Designing a nanobody against a bacterial DUF86 domain-containing protein

Target, the DUF86 protein or possibly one domain of it: MTQCKDNIKLRHMLEHSREAVKLAEGKSRKDLDSDRKMELALTRLVEIIGEAAARVSNQTQNGYSEIPWSEIIGLRNRLIHGYDAVDMDILWEIIQVDLPGLIADLDIIIKELRE

Starting nanobody: QVQLQESGGGLVQPGSSLRLSCAASGFAFEYYNMHWVRQAPGKGPEWVSIIFWNNGDTNYATSVKGRFSISRDNPSKTLYLQMNSLRPEDSAVYYCARDSFLGGLYPGDPGAFAYRGQGTQVTVSS

Computed backbone of the complex, before any changes:
Amino acid sequence: MTQCKDNIKLRHMLEHSREAVKLAEGKSRKDLDSDRKMELALTRLVEIIGEAAARVSNQTQNGYSEIPWSEIIGLRNRLIHGYDAVDMDILWEIIQVDLPGLIADLDIIIKELRE
Amino acid sequence: QVQLQESGGGLVQPGSSLRLSCAASGFAFEYYNMHWVRQAPGKGPEWVSIIFWNNGDTNYATSVKGRFSISRDNPSKTLYLQMNSLRPEDSAVYYCARDSFLGGLYPGDPGAFAYRGQGTQVTVSS
């Protein structure tokens, strides 16, 4: 039961990470300043990734230490400061630099779990 | 599980060069920024250098800029640090480290040291 629920949360992390990277494909950092819908969508996707990570059991987190669980869980706090203040440089960095590695590692982990 | 294994350290004289290597496994090396960090006895960790996975850009601590060069070989999952014009103050245990989230914006963040190897000793002494 715990393993089955954890697998679902891992898939949510992977799927939303892929969606965020795909939504930002072909865009520039400047597009975050001018495209309010994209900014809101990417911000929400990052929050969902963190929420899914927080619901993965401690046992699974410890078994897959290559995933930076505490940092992923804390992404919202690093991204959003005060009322309605999203740091666009941090958001862009998460999407462009950090998520591709998470996606690659989650893909490996999820494939191993099905075997 | 992230595994990082540093090698190439040794005892050398001031002005010498050394090349450190770091063999990586247990994660998708080609999609992570990589760092070198060093720690002298009785001191806290000191960030040395970063290489970015996405464009190959590099950055260095001011204390080593112009003397040290970071590089990577993604097919062999190996990180390198070429250290030239070594000084006694460069003596430390050198660790390679996998990036944490946002490590590219904040290379000196303590979280950047969470995924490191056992280190390789570099001693610069006359």

The site is largely helical, with hydrophobic target residues such as I72, L75 and L102 lying among the acidic E71, E93, D98 and D105. The nanobody's CDR3 covers the hydrophobic patch, CDR1 lies against target P100, G101, A104 and D105, and CDR2 meets target V97. The nanobody's N-terminus reaches the target loop around E66.

All structures and binding outcomes here come from prediction, and none from measurement. Numbering is sequential along each chain and follows no antibody scheme. Residues belong to the nanobody unless marked as the target's. Each round is compared with the parent sequence, the best design so far.

1. What happens with N to K at position 54 in CDR2 and S to T at position 100 in CDR3? Result: The pair is predicted to be advantageous. N54 only grazes target V97, whereas the longer K54 hydrogen-bonds to both the side chain and backbone of target Q96. T100, like the serine, just brushes target E71 and D98. Elsewhere, a like-charge approach between D99 and target D98 disappears, as does the packing of Y115 against target P68. The new hydrogen bonds are a plausible cause, but neither replacement is tested alone. Both enter the parent sequence.

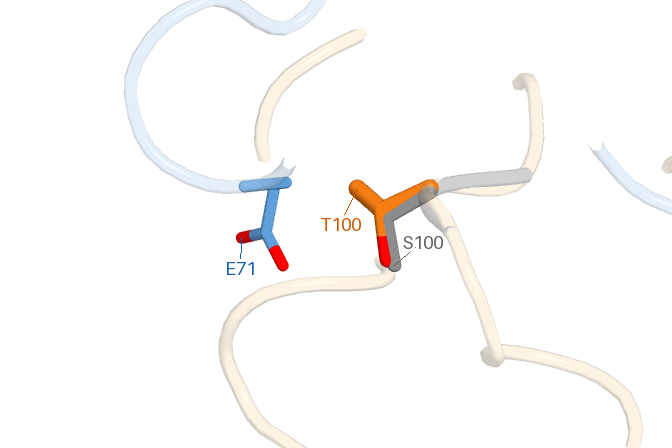
S to T at position 100 beside target E71, with the old side chain gray, the new one orange and target residues blue. The close-ups each come from a single predicted structure, whose polar contacts are dashed; the description keeps to bonds found in a majority of the models.

2. How does the design fare with K to M at position 54 and F to L at position 101 in CDR3? Result: Computed binding goes down sharply. In the parent sequence, K54 bonds to target Q96, and F101 nestles against target P68, I72, L75, D98 and L102. The variant cannot be placed reliably, so its contacts are unknown. Methionine lacks lysine's hydrogen-bonding amine and leucine fills less space than phenylalanine, so either could contribute. Neither is kept.

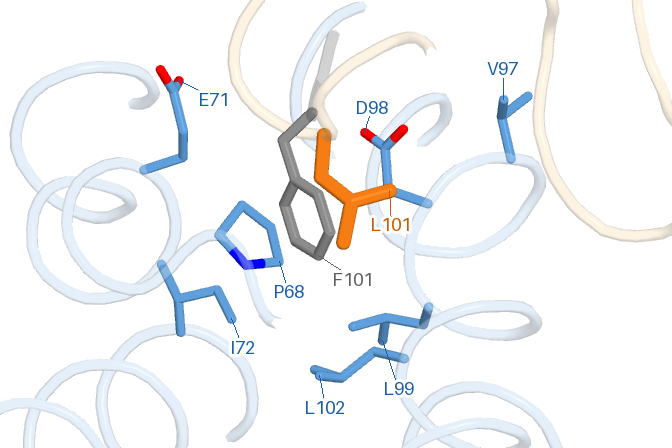
F to L at position 101, overlaid on the parent's pose, with target P68, E71, I72, V97, D98, L99 and L102.

3. What follows from D to T at position 57 in CDR2 and L to P at position 105 in CDR3? Result: The variant comes out behind in the prediction and is dropped. Position 57 makes no lasting contact in either form. L105 rests against target E93, and proline gives up that contact, although F101 picks up target L99. Lost packing or a stiffened loop may be responsible, but an effect of T57 cannot be excluded.

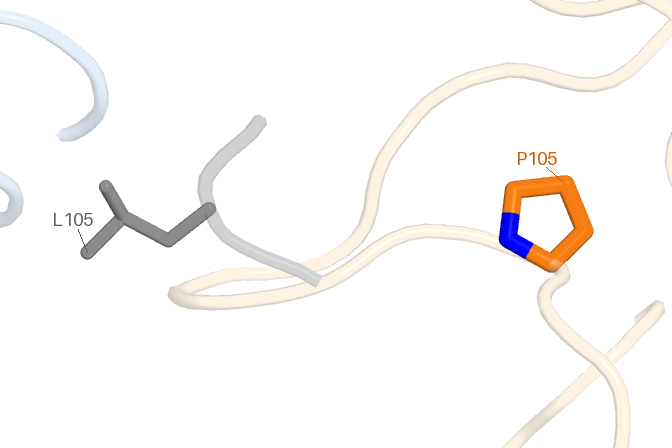
L to P at position 105, with the parent overlaid on the new pose and no target residue near enough to show.

4. What does G to L at position 104 in CDR3 do? Result: It is predicted to be severely damaging, so glycine stays. G104 lightly touches target E93, while leucine finds no steady partner, and F101 adds packing against target E71. These small shifts do not explain the loss. The loop may need glycine's small size or backbone freedom.

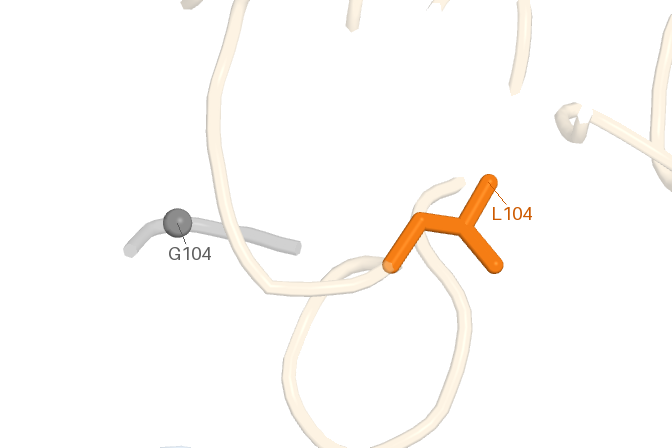
G to L at position 104, with the parent overlaid on the new pose and no target residue within drawing range.

5. How does A to K at position 114 in CDR3 compare? Result: Computed binding goes up. Alanine has no stable contact with the target, but lysine forms a salt bridge with target E71, and F101 gains packing against target L99. A long, positive side chain seems to suit this acidic edge of the site. K114 joins the parent sequence.

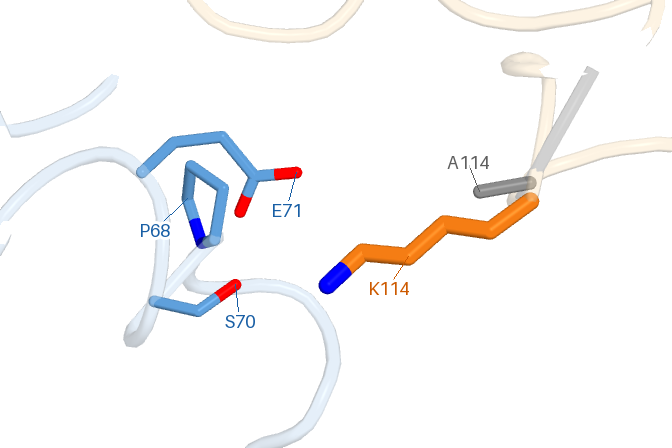
A to K at position 114, with target P68, S70 and E71.

6. What about N to G at position 55 in CDR2 together with G to L at position 104? Result: The pair scores far below the parent sequence and is discarded. N55 has no steady contact to lose, G104 only skims target E93, and the variant has no dependable modelled pose. Round 4 suggests that L104 could be enough to cause the drop.

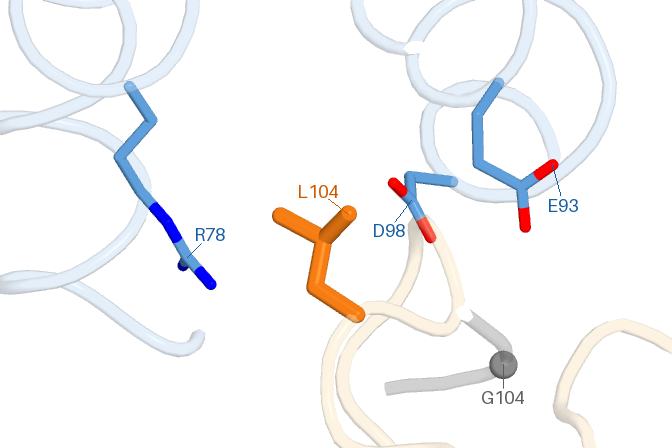
G to L at position 104, overlaid on the parent's pose, with target R78, E93 and D98.

7. What comes of L to E at position 105 and G to D at position 111, both in CDR3? Result: Computed binding goes down steeply, and neither is kept. The packing of L105 against target I90 and E93 is lost, and neither new residue engages the target. G111 has no steady contact either. Two added negative charges may be unwelcome near an acidic surface, and losing glycine may also disturb the loop.

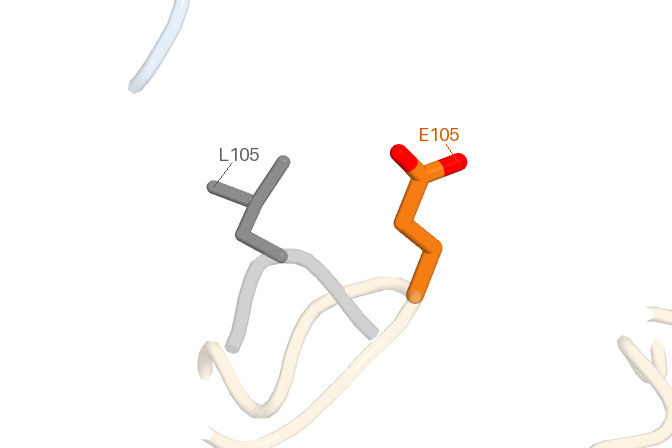
L to E at position 105, with the parent overlaid on the new pose and no target residue close enough to appear.

8. What is the effect of Y to D at position 31 in CDR1? Result: The variant comes out far behind in the prediction. Y31 lies across target P100, G101 and A104. With aspartate, the nanobody takes a different pose, in which the backbone of D31 hydrogen-bonds to target R55. A short, charged side chain probably cannot cover this nonpolar patch as a ring does. Tyrosine stays.

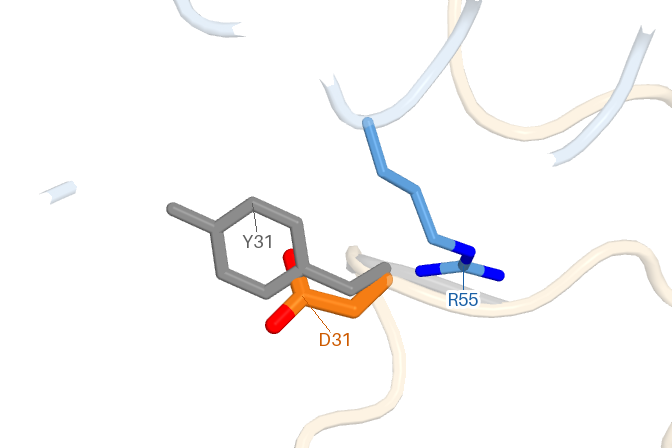
Y to D at position 31, with the parent overlaid on the new pose, beside target R55.

9. What happens with G to P at position 26 in CDR1 and Y to T at position 115 in CDR3? Result: The pair is predicted to be tolerated, with about the same standing as the parent sequence. The faint contact of G26 with target E66 goes, as does the hydrogen bond from Y115 to the backbone of target S65. Y32 loses its bond to target G101 and its packing on target D105, and F101 leaves target L99. In exchange, T100 and F101 press against target E71, which also bonds to the F101 backbone. Gains and losses may cancel, and the parent sequence is unchanged.

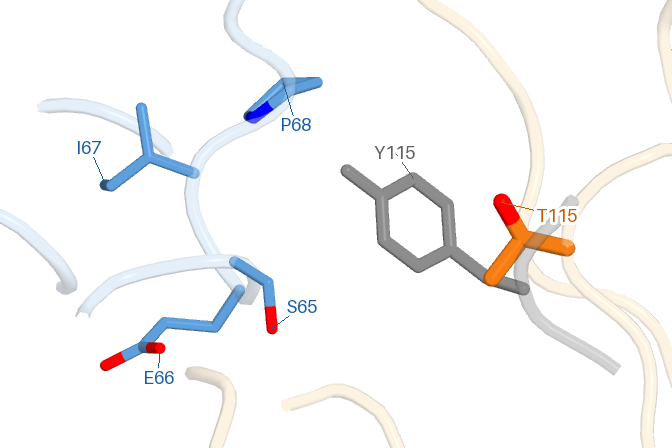
Y to T at position 115, with target S65, E66, I67 and P68.

10. How does Y to I at position 31 fare? Result: It is predicted to be highly damaging and is not adopted. Tyrosine covers target P100, G101 and A104, while the isoleucine variant yields no trustworthy placement. Together with round 8, this suggests that the patch needs a broad, flat ring and that hydrophobicity alone is insufficient.

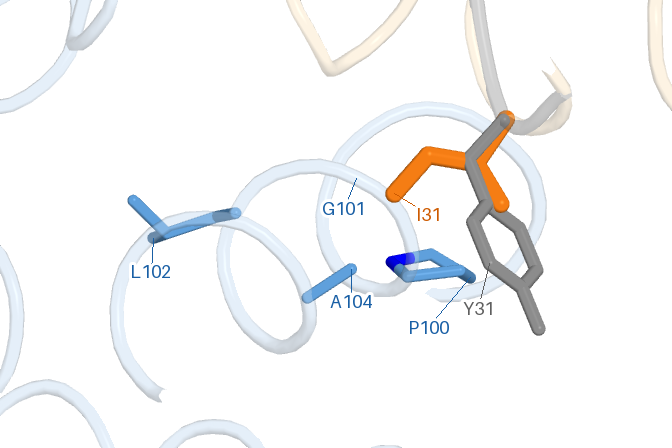
Y to I at position 31, overlaid on the parent's pose, with target P100, G101, L102 and A104.

11. What does L to R at position 105 do? Result: It comes out about level in the prediction. Arginine gives up leucine's contact with target I90, still leans on target E93, and forms salt bridges with target E93 and D98. Charge pairing appears to make up for the lost packing. The parent sequence keeps leucine.

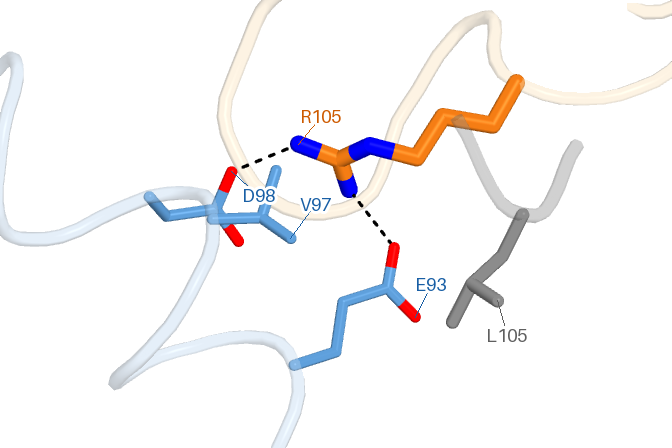
L to R at position 105, with the parent overlaid on the new pose, near target E93, V97 and D98.

12. What follows from F to R at position 101? Result: Computed binding goes down a long way. F101 sits among target P68, I72, L75, D98, L99 and L102, whereas arginine merely grazes target D98. Nanobody L102 trades its packing on target I90 and E93 for target D98, which also gains a bond from the G103 backbone. Y32 stops packing against target D105. Despite its acidic surroundings, this pocket seems to need a hydrophobic occupant, and phenylalanine is retained.

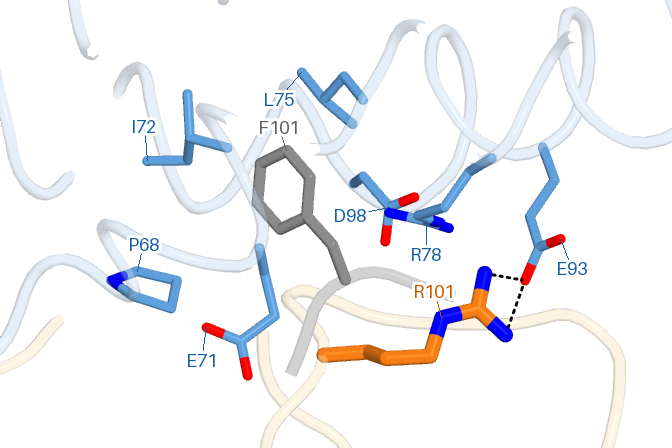
F to R at position 101, with target P68, E71, I72, L75, R78, E93 and D98.

13. What about L to E at position 105 with P to I at position 107, also in CDR3? Result: The pair scores far below the parent sequence and is set aside. E105 forms a salt bridge with target R78 in place of leucine's packing on target I90 and E93, and Q1 loses its backbone bond to target E66. Position 107 has no steady contact before or after, though proline may shape the loop. Glutamate again looks ill suited to position 105, but it is never tested alone.

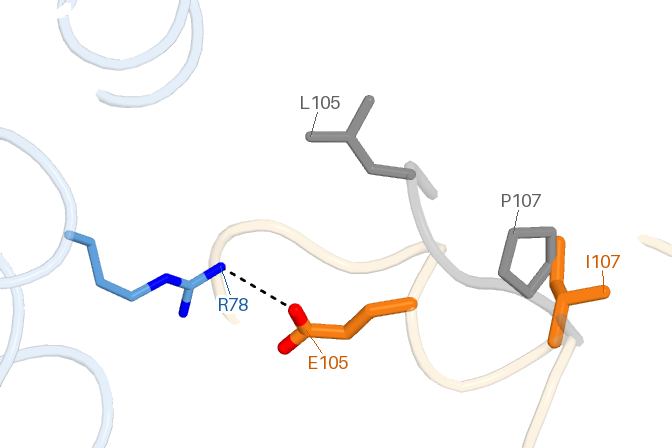
L to E at position 105 and P to I at position 107, with the parent overlaid on the new pose, near target R78.

14. How do K to N at position 54 and T to S at position 100 compare? Result: The variant comes out behind in the prediction. The hydrogen bonds to target Q96 give way to a slight touch on target V97, while position 100 remains only marginally in contact. This reversal agrees with round 1, again without separating the two replacements. K54 and T100 stay.

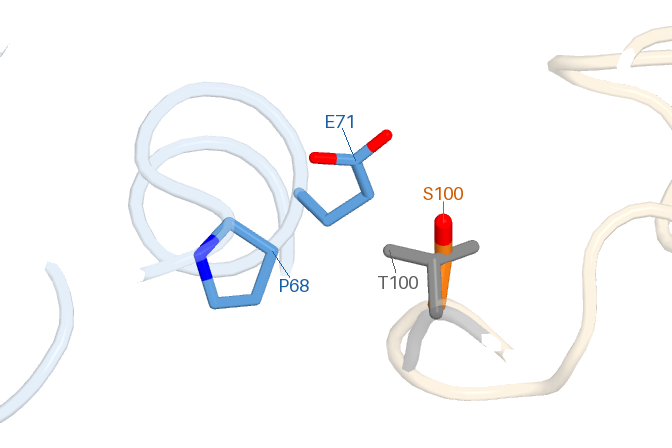
T to S at position 100, with target P68 and E71.

15. What comes of F to Y at position 101 and Y to F at position 115? Result: The pair is predicted to be strongly damaging and is not carried forward. In the parent sequence, F101 fills the hydrophobic pocket and Y115 bonds to the backbone of target S65. No reliable pose emerges for the variant. Because round 9 tolerates the loss of Y115, an added hydroxyl in the pocket is the likelier cause, though this is unproven.

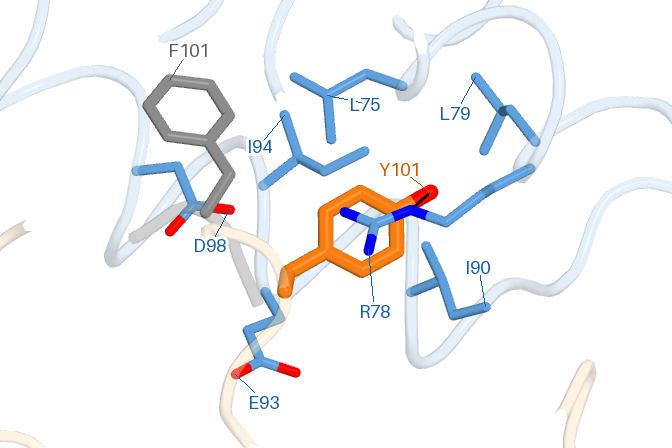
F to Y at position 101, with target L75, R78, L79, I90, E93, I94 and D98.

16. What is the effect of F to E at position 101? Result: Computed binding goes down heavily, so F101 remains. The ring's well-defined seat in the pocket gives way to an uncertain pose. Glutamate would put a negative charge among hydrophobic residues and beside target D98, which is probably costly on both counts.

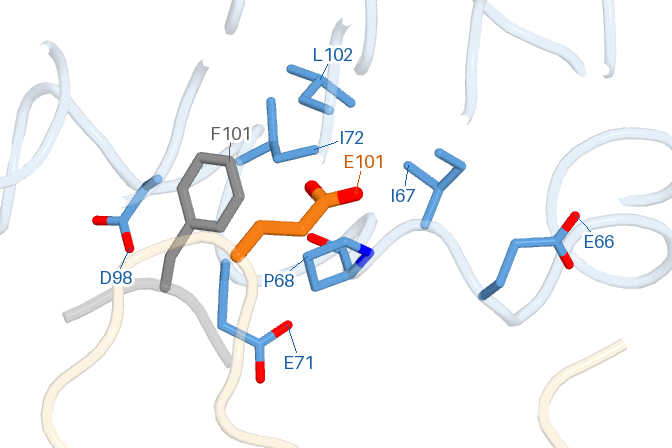
F to E at position 101, overlaid on the parent's pose, with target E66, I67, P68, E71, I72, D98 and L102.

17. What happens with A to S at position 28 in CDR1 and F to R at position 52 in CDR2? Result: The pair comes out ahead in the prediction, and both are kept. S28 preserves alanine's backbone hydrogen bond to target D105 and adds another through its hydroxyl. Position 52 has no lasting target contact with either side chain. The serine offers the visible explanation, but R52 might help through its charge or the loop's shape.

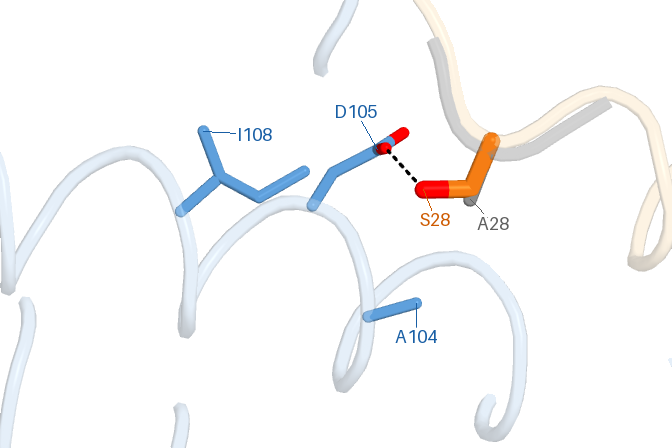
A to S at position 28, with target A104, D105 and I108.

The best design comes from round 17. It carries A to S at position 28, F to R at position 52, N to K at position 54, S to T at position 100 and A to K at position 114. It comes out far ahead of the starting nanobody in the prediction, with a confidently modelled interface.

Final sequence: QVQLQESGGGLVQPGSSLRLSCAASGFSFEYYNMHWVRQAPGKGPEWVSIIRWKNGDTNYATSVKGRFSISRDNPSKTLYLQMNSLRPEDSAVYYCARDTFLGGLYPGDPGAFKYRGQGTQVTVSS

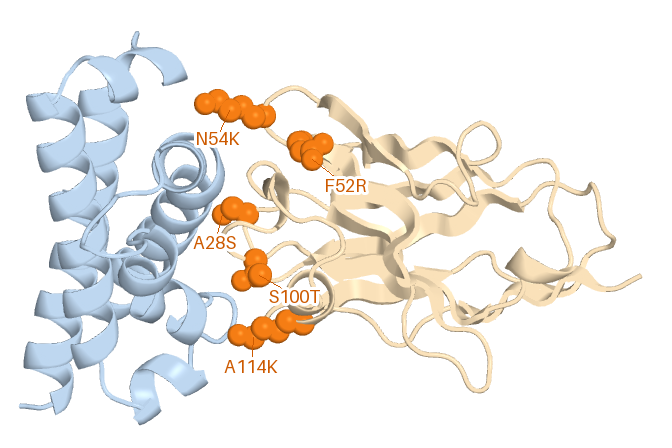
The whole final complex, with the target pale blue, the nanobody pale orange and side chains that differ from the start as orange spheres.

The predictions favor an interface built on two aromatic residues: F101 in the pocket around target I72, L75 and L102, and Y31 across target P100, G101 and A104. Y32, W53, R98 and nanobody L102 also make contacts, but their importance is untested. In CDR3, the predictions favor glycine at position 104 and accept either leucine or arginine against target E93 at position 105.

Around this core, they favor positive charges and hydrogen-bond donors. The clearest case is K114 opposite target E71. K54 at target Q96 and S28 at target D105 fit the pattern, although each arrives with a second replacement. The predictions argue against charge at position 101, aspartate or isoleucine at position 31, and a bulky residue such as leucine at position 104. On the weaker evidence of paired replacements, they also discourage leucine or tyrosine at position 101 and glutamate or proline at position 105.